# A minibinder interface with acylphosphatase

The target was acylphosphatase from an unclassified Methanothrix.

Target sequence: MRKIEIDIRGPKVVGVGSRPFLFLNAINLGIGRFFASNATDGVVVRVDGDDADIDRYVELVRSAFPDHAEVDGIEVADYEGKVMEASLFLQLLQLEMIEICTSALLRRREQEPSSP

Starting minibinder sequence: SKTFKSVQEQLEYVSKKTGVSVSEIKDFLKEFFEGMVELSGIKDDKEKAERFQEFMNKQGIDVDLDPNNPSDQKAARVMVKGILLLLLFILNN

Backbone model:
Amino acid sequence: MRKIEIDIRGPKVVGVGSRPFLFLNAINLGIGRFFASNATDGVVVRVDGDDADIDRYVELVRSAFPDHAEVDGIEVADYEGKVMEASLFLQLLQLEMIEICTSALLRRREQEPSSP
Amino acid sequence: SKTFKSVQEQLEYVSKKTGVSVSEIKDFLKEFFEGMVELSGIKDDKEKAERFQEFMNKQGIDVDLDPNNPSDQKAARVMVKGILLLLLFILNN
């Protein structure tokens, strides 16, 4: 079992779909503890899992992320904090998406002409 | 710190906050999902990035991409895939 922090830097790494993409790749590899947050110039990922799964995830991030977004650098370091359950992080992502979509629906309604 | 027992509970929470019914939220999430499915099927990366940015900006969701930039084209592919799969989780619960 190992905990790491992955710092993914780049001008276009931060985006609505980036954290969901990073999360889904982690759970597909069997990683049970995951967190990701947007930073000013990138994304910070924290994972806690079996050493083999962590090694596979790091390789996947280095290979897949440059293909999807040109990234200036990927730094990996040991992490000493706690990493939340992947199921809890999924709830955070789901709530964000529901809120984003509901706000979009409300903006659409405000732009529509009133009906009698 | 807020936790939920289900997607249905999340929908009810957002419905109460916004005054939008759960049914209306779900219908719009399905519409959004269908838009992501259509975008995911676009094979040309420049076109996908253009259409994705147009779709999102029309919804008032700010997506800062240059569709002529190959790096941004790749970012659009990642974003579309991530959003699509997340919506699939939401709609299947």

All structures and effects on binding described here were computed, not measured.

## Binder helix 4 and the target's loops

The first variant carried K74R in binder helix 4, where Lys74 lay against target Asp67 and His68. It ranked about level with the starting sequence, which remained the working design. Arginine formed a hydrogen bond to the Asp67 backbone but left His68, and binder Leu85 lost target Leu24. The gain and the losses may have cancelled.

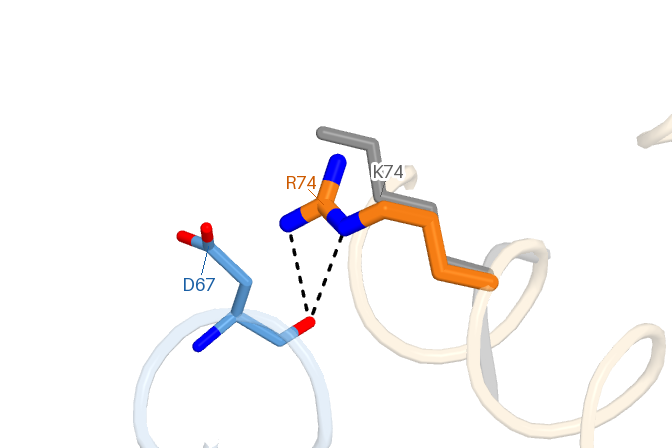
K74R beside target Asp67, with the old binder laid onto the new pose, the old side chain gray, the new one orange and the target residue blue. Dashes in these pictures mark polar contacts in a single prediction; the text follows the consensus of the predictions, so the two can differ.

M79Y replaced a helix 4 methionine that rested on Gly15 and Gly17 in a target loop. Computed binding hardly moved, and the mutation was set aside. Tyrosine kept only the Gly17 contact, while the backbone of binder Gly60 lost its hydrogen bond to target Arg107. A glycine-rich surface may offer a ring little that a flexible methionine cannot already reach.

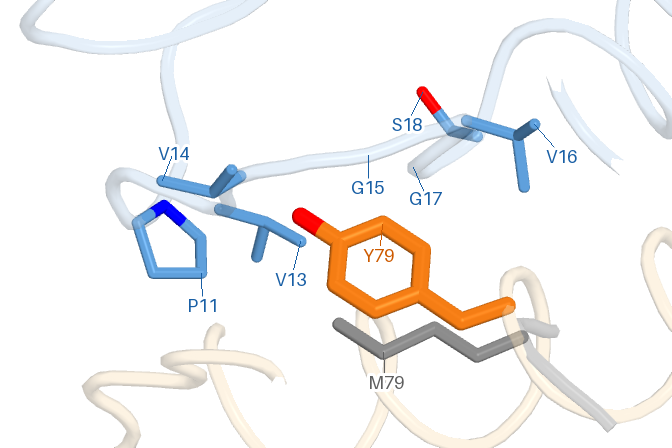
M79Y with target Pro11 and the stretch from Val13 to Ser18.

One turn earlier, A75K lengthened an alanine that only grazed target Lys12 and His68. The variant was equivalent by the score and was not kept. The new lysine hydrogen-bonded to the Lys12 backbone, but the bond from binder Gly60 to target Arg107 was again absent. Immobilizing a long, well-solvated side chain perhaps cost as much as its new bond returned.

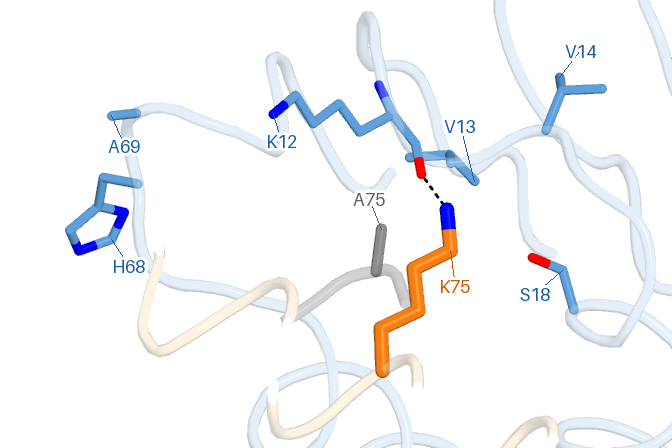
A75K among target Lys12, Val13, Val14, Ser18, His68 and Ala69.

## Along the target's helices

L87A shortened a leucine late in binder helix 4 that leaned on target Met97. This variant ranked worse, so leucine stayed. Alanine scarcely reached Met97, and the surroundings shifted: binder Ile83 also lost Met97, binder Leu29 traded target Ile98 for it, and binder Gln59 lost its backbone hydrogen bond to target Arg107. The leucine probably filled space that kept this nonpolar cluster in order.

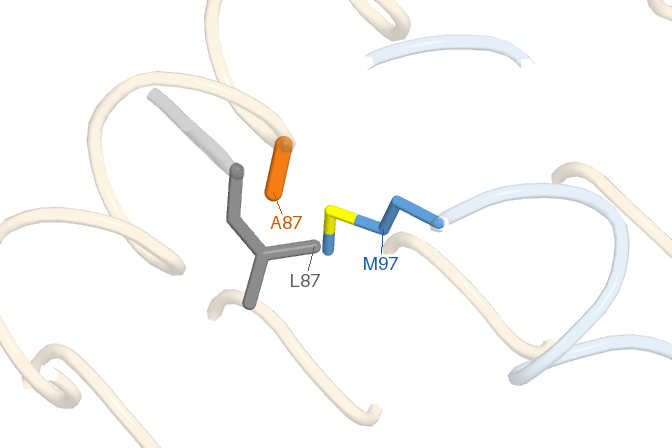
L87A opposite target Met97.

In binder helix 2, E31K reversed the charge of a glutamate that formed a salt bridge with target Arg108. Predicted binding was essentially unchanged, and the working design kept its glutamate. Lysine found no lasting partner on the target. The bridge evidently contributed little, as is common when water competes for both charges.

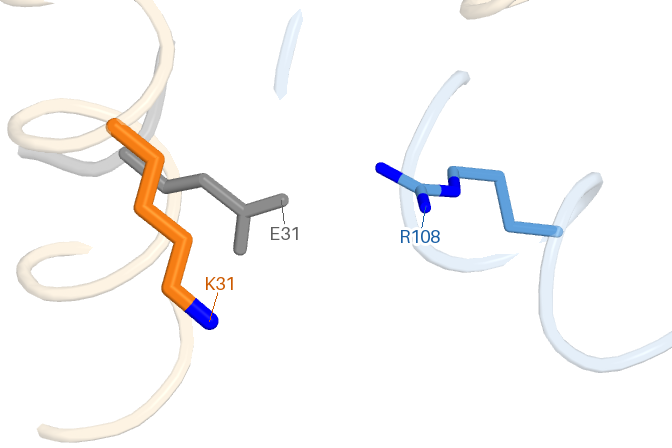
E31K near target Arg108.

G82K put a long side chain on helix 4, where binder Gly82 made only glancing contact with target Gly17, Pro20 and Phe21. Computed binding went down, and glycine was retained. Lysine pressed against target Pro20, Phe21 and Leu24, but binder Val78, Met79 and Leu85 lost their contacts with Phe21, Gly17 and Leu24, respectively. The added bulk likely disturbed the close fit of the helix while bringing a charge to a nonpolar patch.

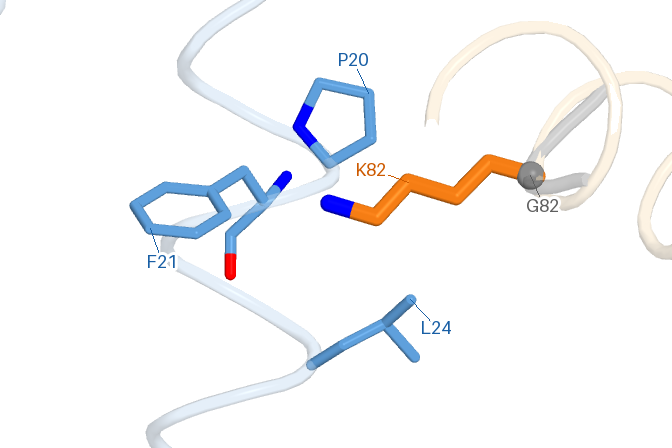
G82K with target Pro20, Phe21 and Leu24, the old binder laid onto the new pose.

## The binder's N-terminal loop and first helix

Q10M altered a helix 1 glutamine that hydrogen-bonded to the backbone of target Gln91 and lay against Leu95. The ranking stayed about the same, and the mutation was not adopted. Methionine gave up the hydrogen bond and spread across target Gln91, Gln94, Leu95 and Ile98. Broader nonpolar contact apparently compensated for the polar interaction.

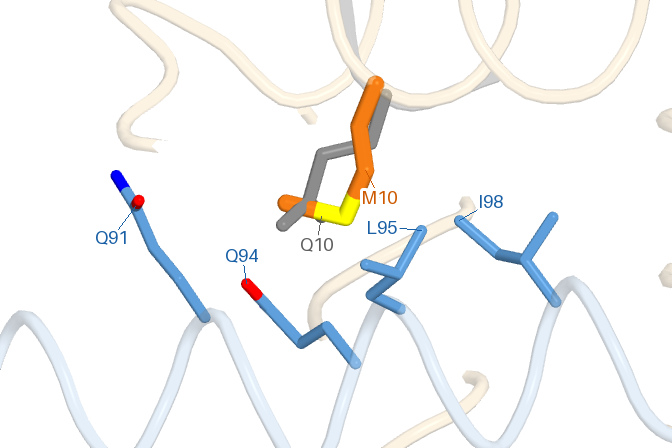
Q10M against target Gln91, Gln94, Leu95 and Ile98.

Q10L exchanged the same glutamine, with its links to target Gln91 and Leu95, for a branched hydrocarbon. The variant was expected to bind about as well as the working design, which kept Gln10. Leucine touched target Gln94, Leu95 and Ile98, although binder Phe4 lost Leu95. The position seemed to accept either polar or nonpolar side chains of roughly this size.

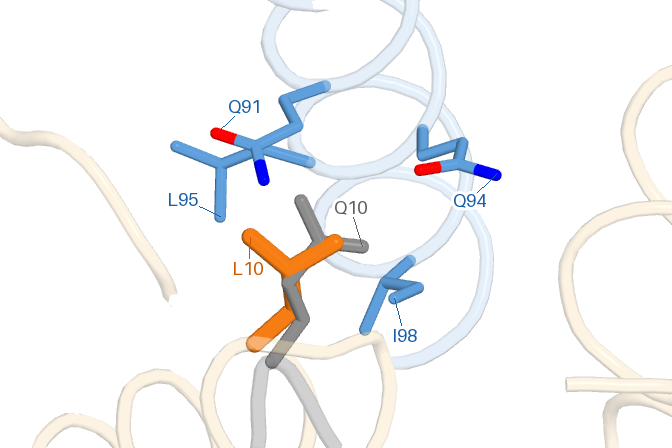
Q10L against target Gln91, Gln94, Leu95 and Ile98.

V7A trimmed a helix 1 valine that just brushed target Gln94. The variant was expected to be a stronger binder and became the working design. Alanine itself remained at the margin of Gln94, but binder Gln10 gained a hydrogen bond to that residue. Farther off, binder Ala75 met target Val16, while binder Leu29 and Met79 lost target Ile98 and Gly17, respectively. The benefit was probably indirect: alanine suits a helix better than beta-branched valine and may have left Gln10 more room.

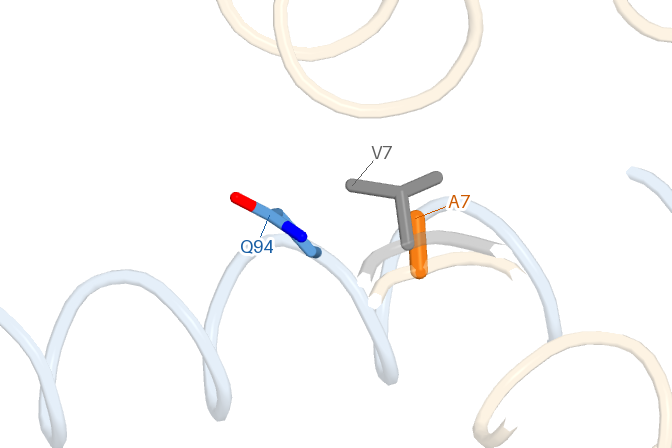
V7A beside target Gln94.

On this background, F4M changed a binder loop residue whose backbone hydrogen-bonded to target Gln91 and which also contacted Leu95. The result was inferior by the score and was discarded. Methionine lay along target Leu88, Gln91 and Leu92, with neither original interaction, while binder Met79 regained target Gly17. The rigid ring may have held the loop where its backbone could bond.

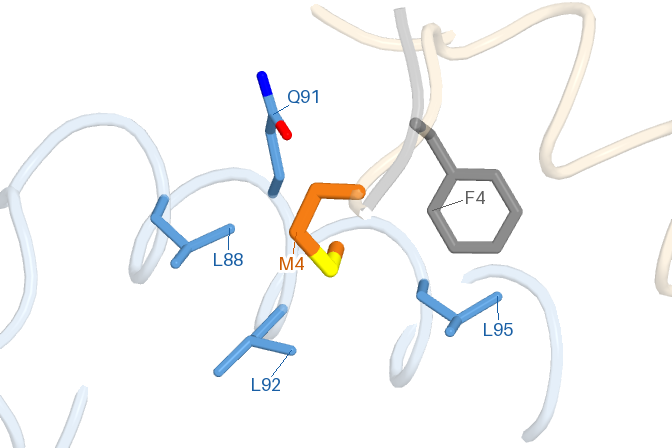
F4M with target Leu88, Gln91, Leu92 and Leu95.

## Binder helices 4 and 2

L86V shortened a helix 4 leucine that, in the working design, contacted target Leu93. Computed binding went down, so Leu86 remained. Valine touched target Gln94 and Met97 as well as Leu93, but binder Lys74 and Ala75 lost target His68 and Val16, among other shifts near the target's loops. A shorter, beta-branched residue may have reseated the helix, gaining neighbors locally at the expense of the overall fit.

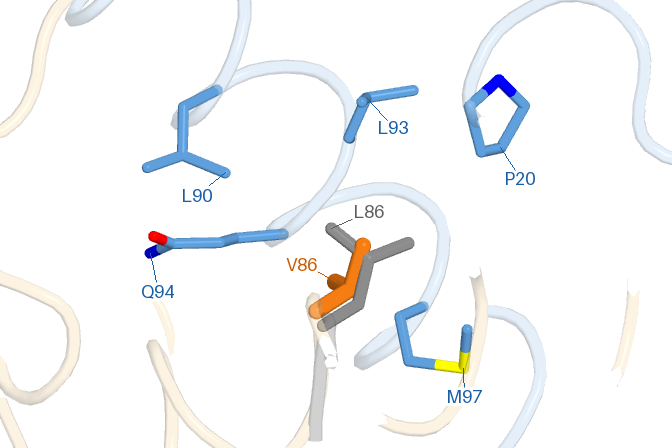
L86V among target Pro20, Leu90, Leu93, Gln94 and Met97.

K74R was then made in the presence of Ala7, where binder Lys74 contacted only target His68. It ranked neither clearly better nor worse and was left out. Arginine kept His68 this time and added both contact with target Asp67 and a hydrogen bond to its backbone. The contacts do not explain why these additions brought no advantage.

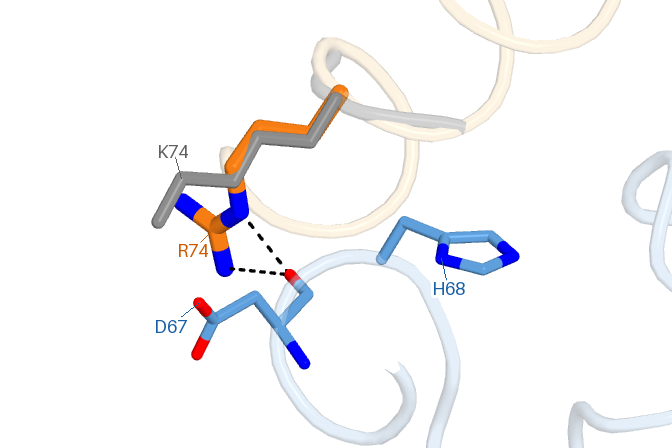
K74R with target Asp67 and His68.

F32W enlarged a helix 2 ring that sat against target Cys101. The variant was expected to be a weaker binder and was dropped. Tryptophan reached target Met97 as well as Cys101, and some contacts formed elsewhere, but binder Ile61 lost target Ile100 and binder Lys74 lost target His68. The larger indole possibly crowded a site that phenylalanine already filled.

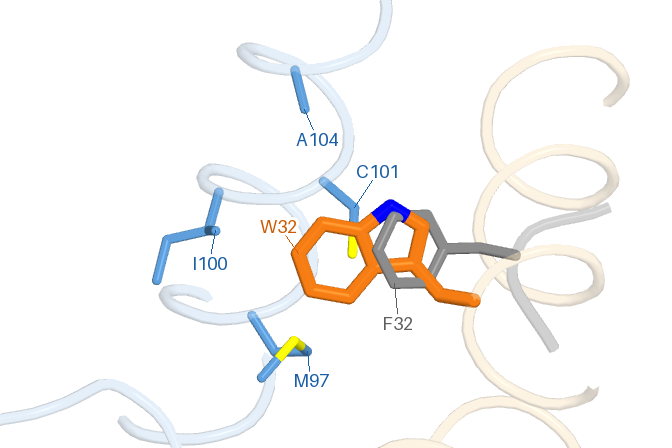
F32W facing target Met97, Ile100, Cys101 and Ala104.

## The target's surface from Leu88 to Arg108

Y13L removed an aromatic ring from binder helix 1, where Tyr13 covered target Leu95. It ranked worse than the working design, and tyrosine stayed. Leucine hardly reached Leu95; binder Phe4 lost its hold on target Gln91 and Leu95, and binder Gln10 lost its hydrogen bond to target Gln94. Tyrosine thus appeared to support a local network, whose loss outweighed distant gains at target Lys12 and Pro66.

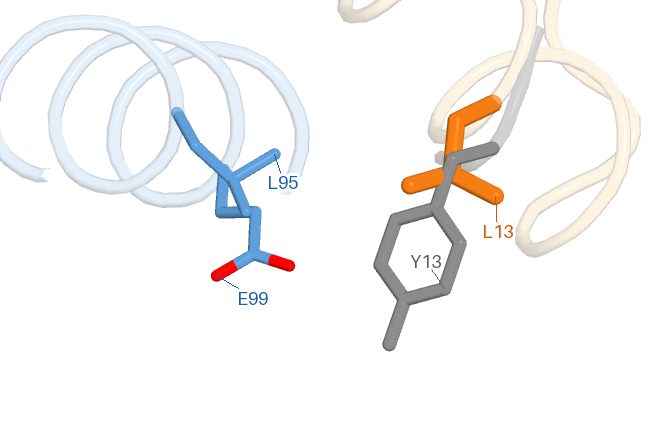
Y13L near target Leu95 and Glu99.

Near the binder's N-terminus, K2A replaced a lysine in marginal contact with target Leu88. Computed binding held steady, and the working design was unchanged. Alanine had no persistent contact with the target, suggesting that this position lay outside the useful interface.

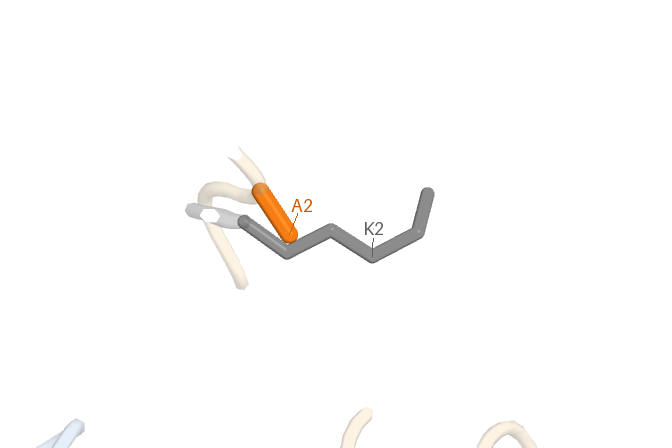
K2A, with no target residue close enough to be drawn.

Q10G deleted the side chain of binder Gln10, which by now hydrogen-bonded to target Gln94 as well as the Gln91 backbone, and still touched Leu95. The variant ranked far worse and was rejected. Glycine merely skimmed target Leu95 and Ile98. Since methionine and leucine had been tolerated, albeit before V7A, lost hydrogen bonds were unlikely to be the whole cause. An unfilled space and glycine's tendency to destabilize helices would better account for all three substitutions.

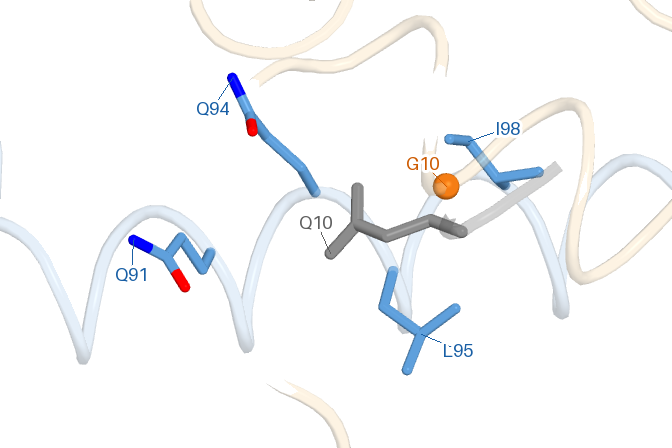
Q10G opposite target Gln91, Gln94, Leu95 and Ile98.

F28L changed a helix 2 phenylalanine that spanned target Cys101, Ala104, Leu105 and Arg108. Computed binding went down sharply, and the ring was retained. Leucine held Cys101 and Leu105 but fell short of Ala104 and Arg108. Among other changes, binder Gln59 lost its hydrogen bond to target Arg107, and binder Asp64 gained a salt bridge with target Lys12. The broad, flat ring probably covered successive turns of the target helix in a way leucine could not.

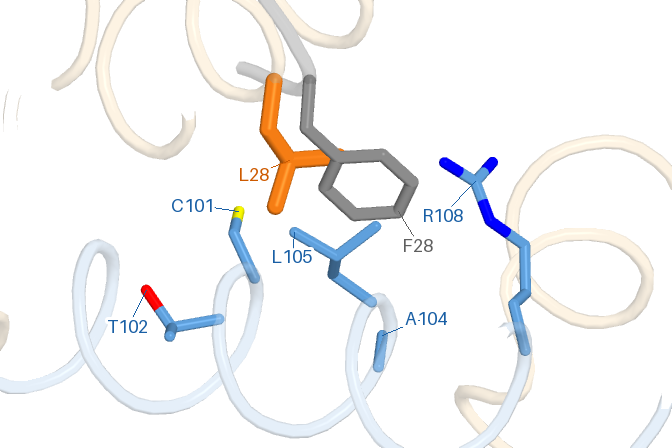
F28L against target Cys101, Thr102, Ala104, Leu105 and Arg108.

## Binder helix 4 at target Asp67 and Met97

S71K extended a serine early in helix 4 that lightly touched target Asp67, His68 and Ala69. The variant was superior by the score and became the working design, with V7A carried along. Lysine lay along the target loop from Asp67 to Glu70 and hydrogen-bonded to the backbones of Pro66 and Ala69; the backbone of binder Asp64 also bonded to target Lys12. Length likely let the new lysine reach the loop's carbonyls, while its positive charge suited the acidic surroundings.

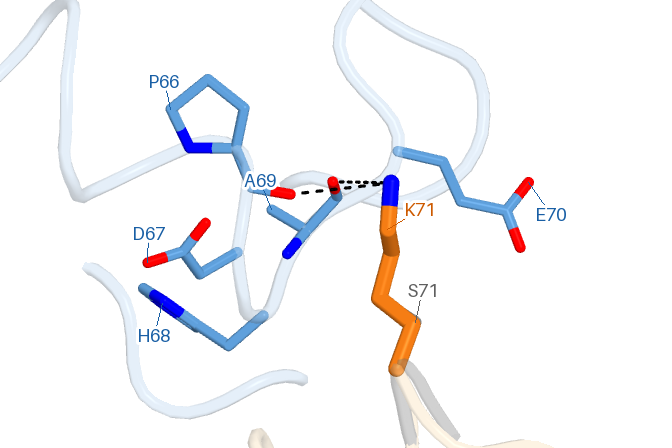
S71K along target Pro66, Asp67, His68, Ala69 and Glu70.

I83Q introduced an amide in helix 4, where binder Ile83 rested against target Met97. The variant was expected to be a weaker binder, so isoleucine stayed. Glutamine still touched Met97, but binder Lys71 no longer nestled against target His68 and Ala69. A polar group was probably costly to bury beside methionine, and the disturbance may have travelled along the helix.

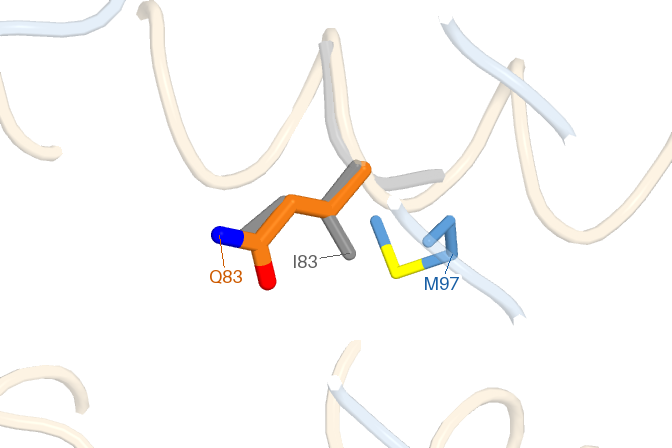
I83Q beside target Met97.

## The interface as a whole

The best design overall was V7A/S71K. It ranked far better than the starting design, and its interface was predicted with confidence.

Final minibinder sequence: SKTFKSAQEQLEYVSKKTGVSVSEIKDFLKEFFEGMVELSGIKDDKEKAERFQEFMNKQGIDVDLDPNNPKDQKAARVMVKGILLLLLFILNN

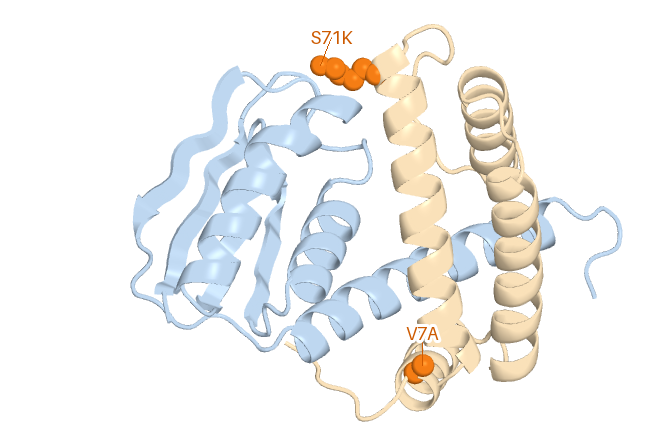
The final complex, with the target pale blue, the binder pale orange and the side chains changed by V7A/S71K as orange spheres.

The predictions favored a binder that covered the target's helical surface from Gln91 to Arg108 with closely fitted, mostly nonpolar side chains. The largest penalties marked binder position 28, where phenylalanine far outranked leucine, and position 10, where glutamine, methionine or leucine served but glycine did not. Aromatic residues at binder positions 4 and 13 were preferred around target Leu95. Binder Ile83, Leu86 and Leu87 suited the patch at target Leu93 and Met97, and binder Phe32 suited target Cys101.

Small residues were favored at binder positions 7 and 82, alanine over valine and glycine over lysine. At binder position 71, the preference was for a long, positive side chain able to reach the backbone of the target's acidic loop. The substitutions tried at binder positions 2, 31, 74, 75 and 79 made little difference.

The changes to avoid, by these predictions, were shrinking the nonpolar anchors, putting an amide at binder position 83, and adding bulk at binder positions 32 or 82. An extra contact or hydrogen bond was a poor guide on its own, since several mutations reached more of the target while other parts of the binder let go.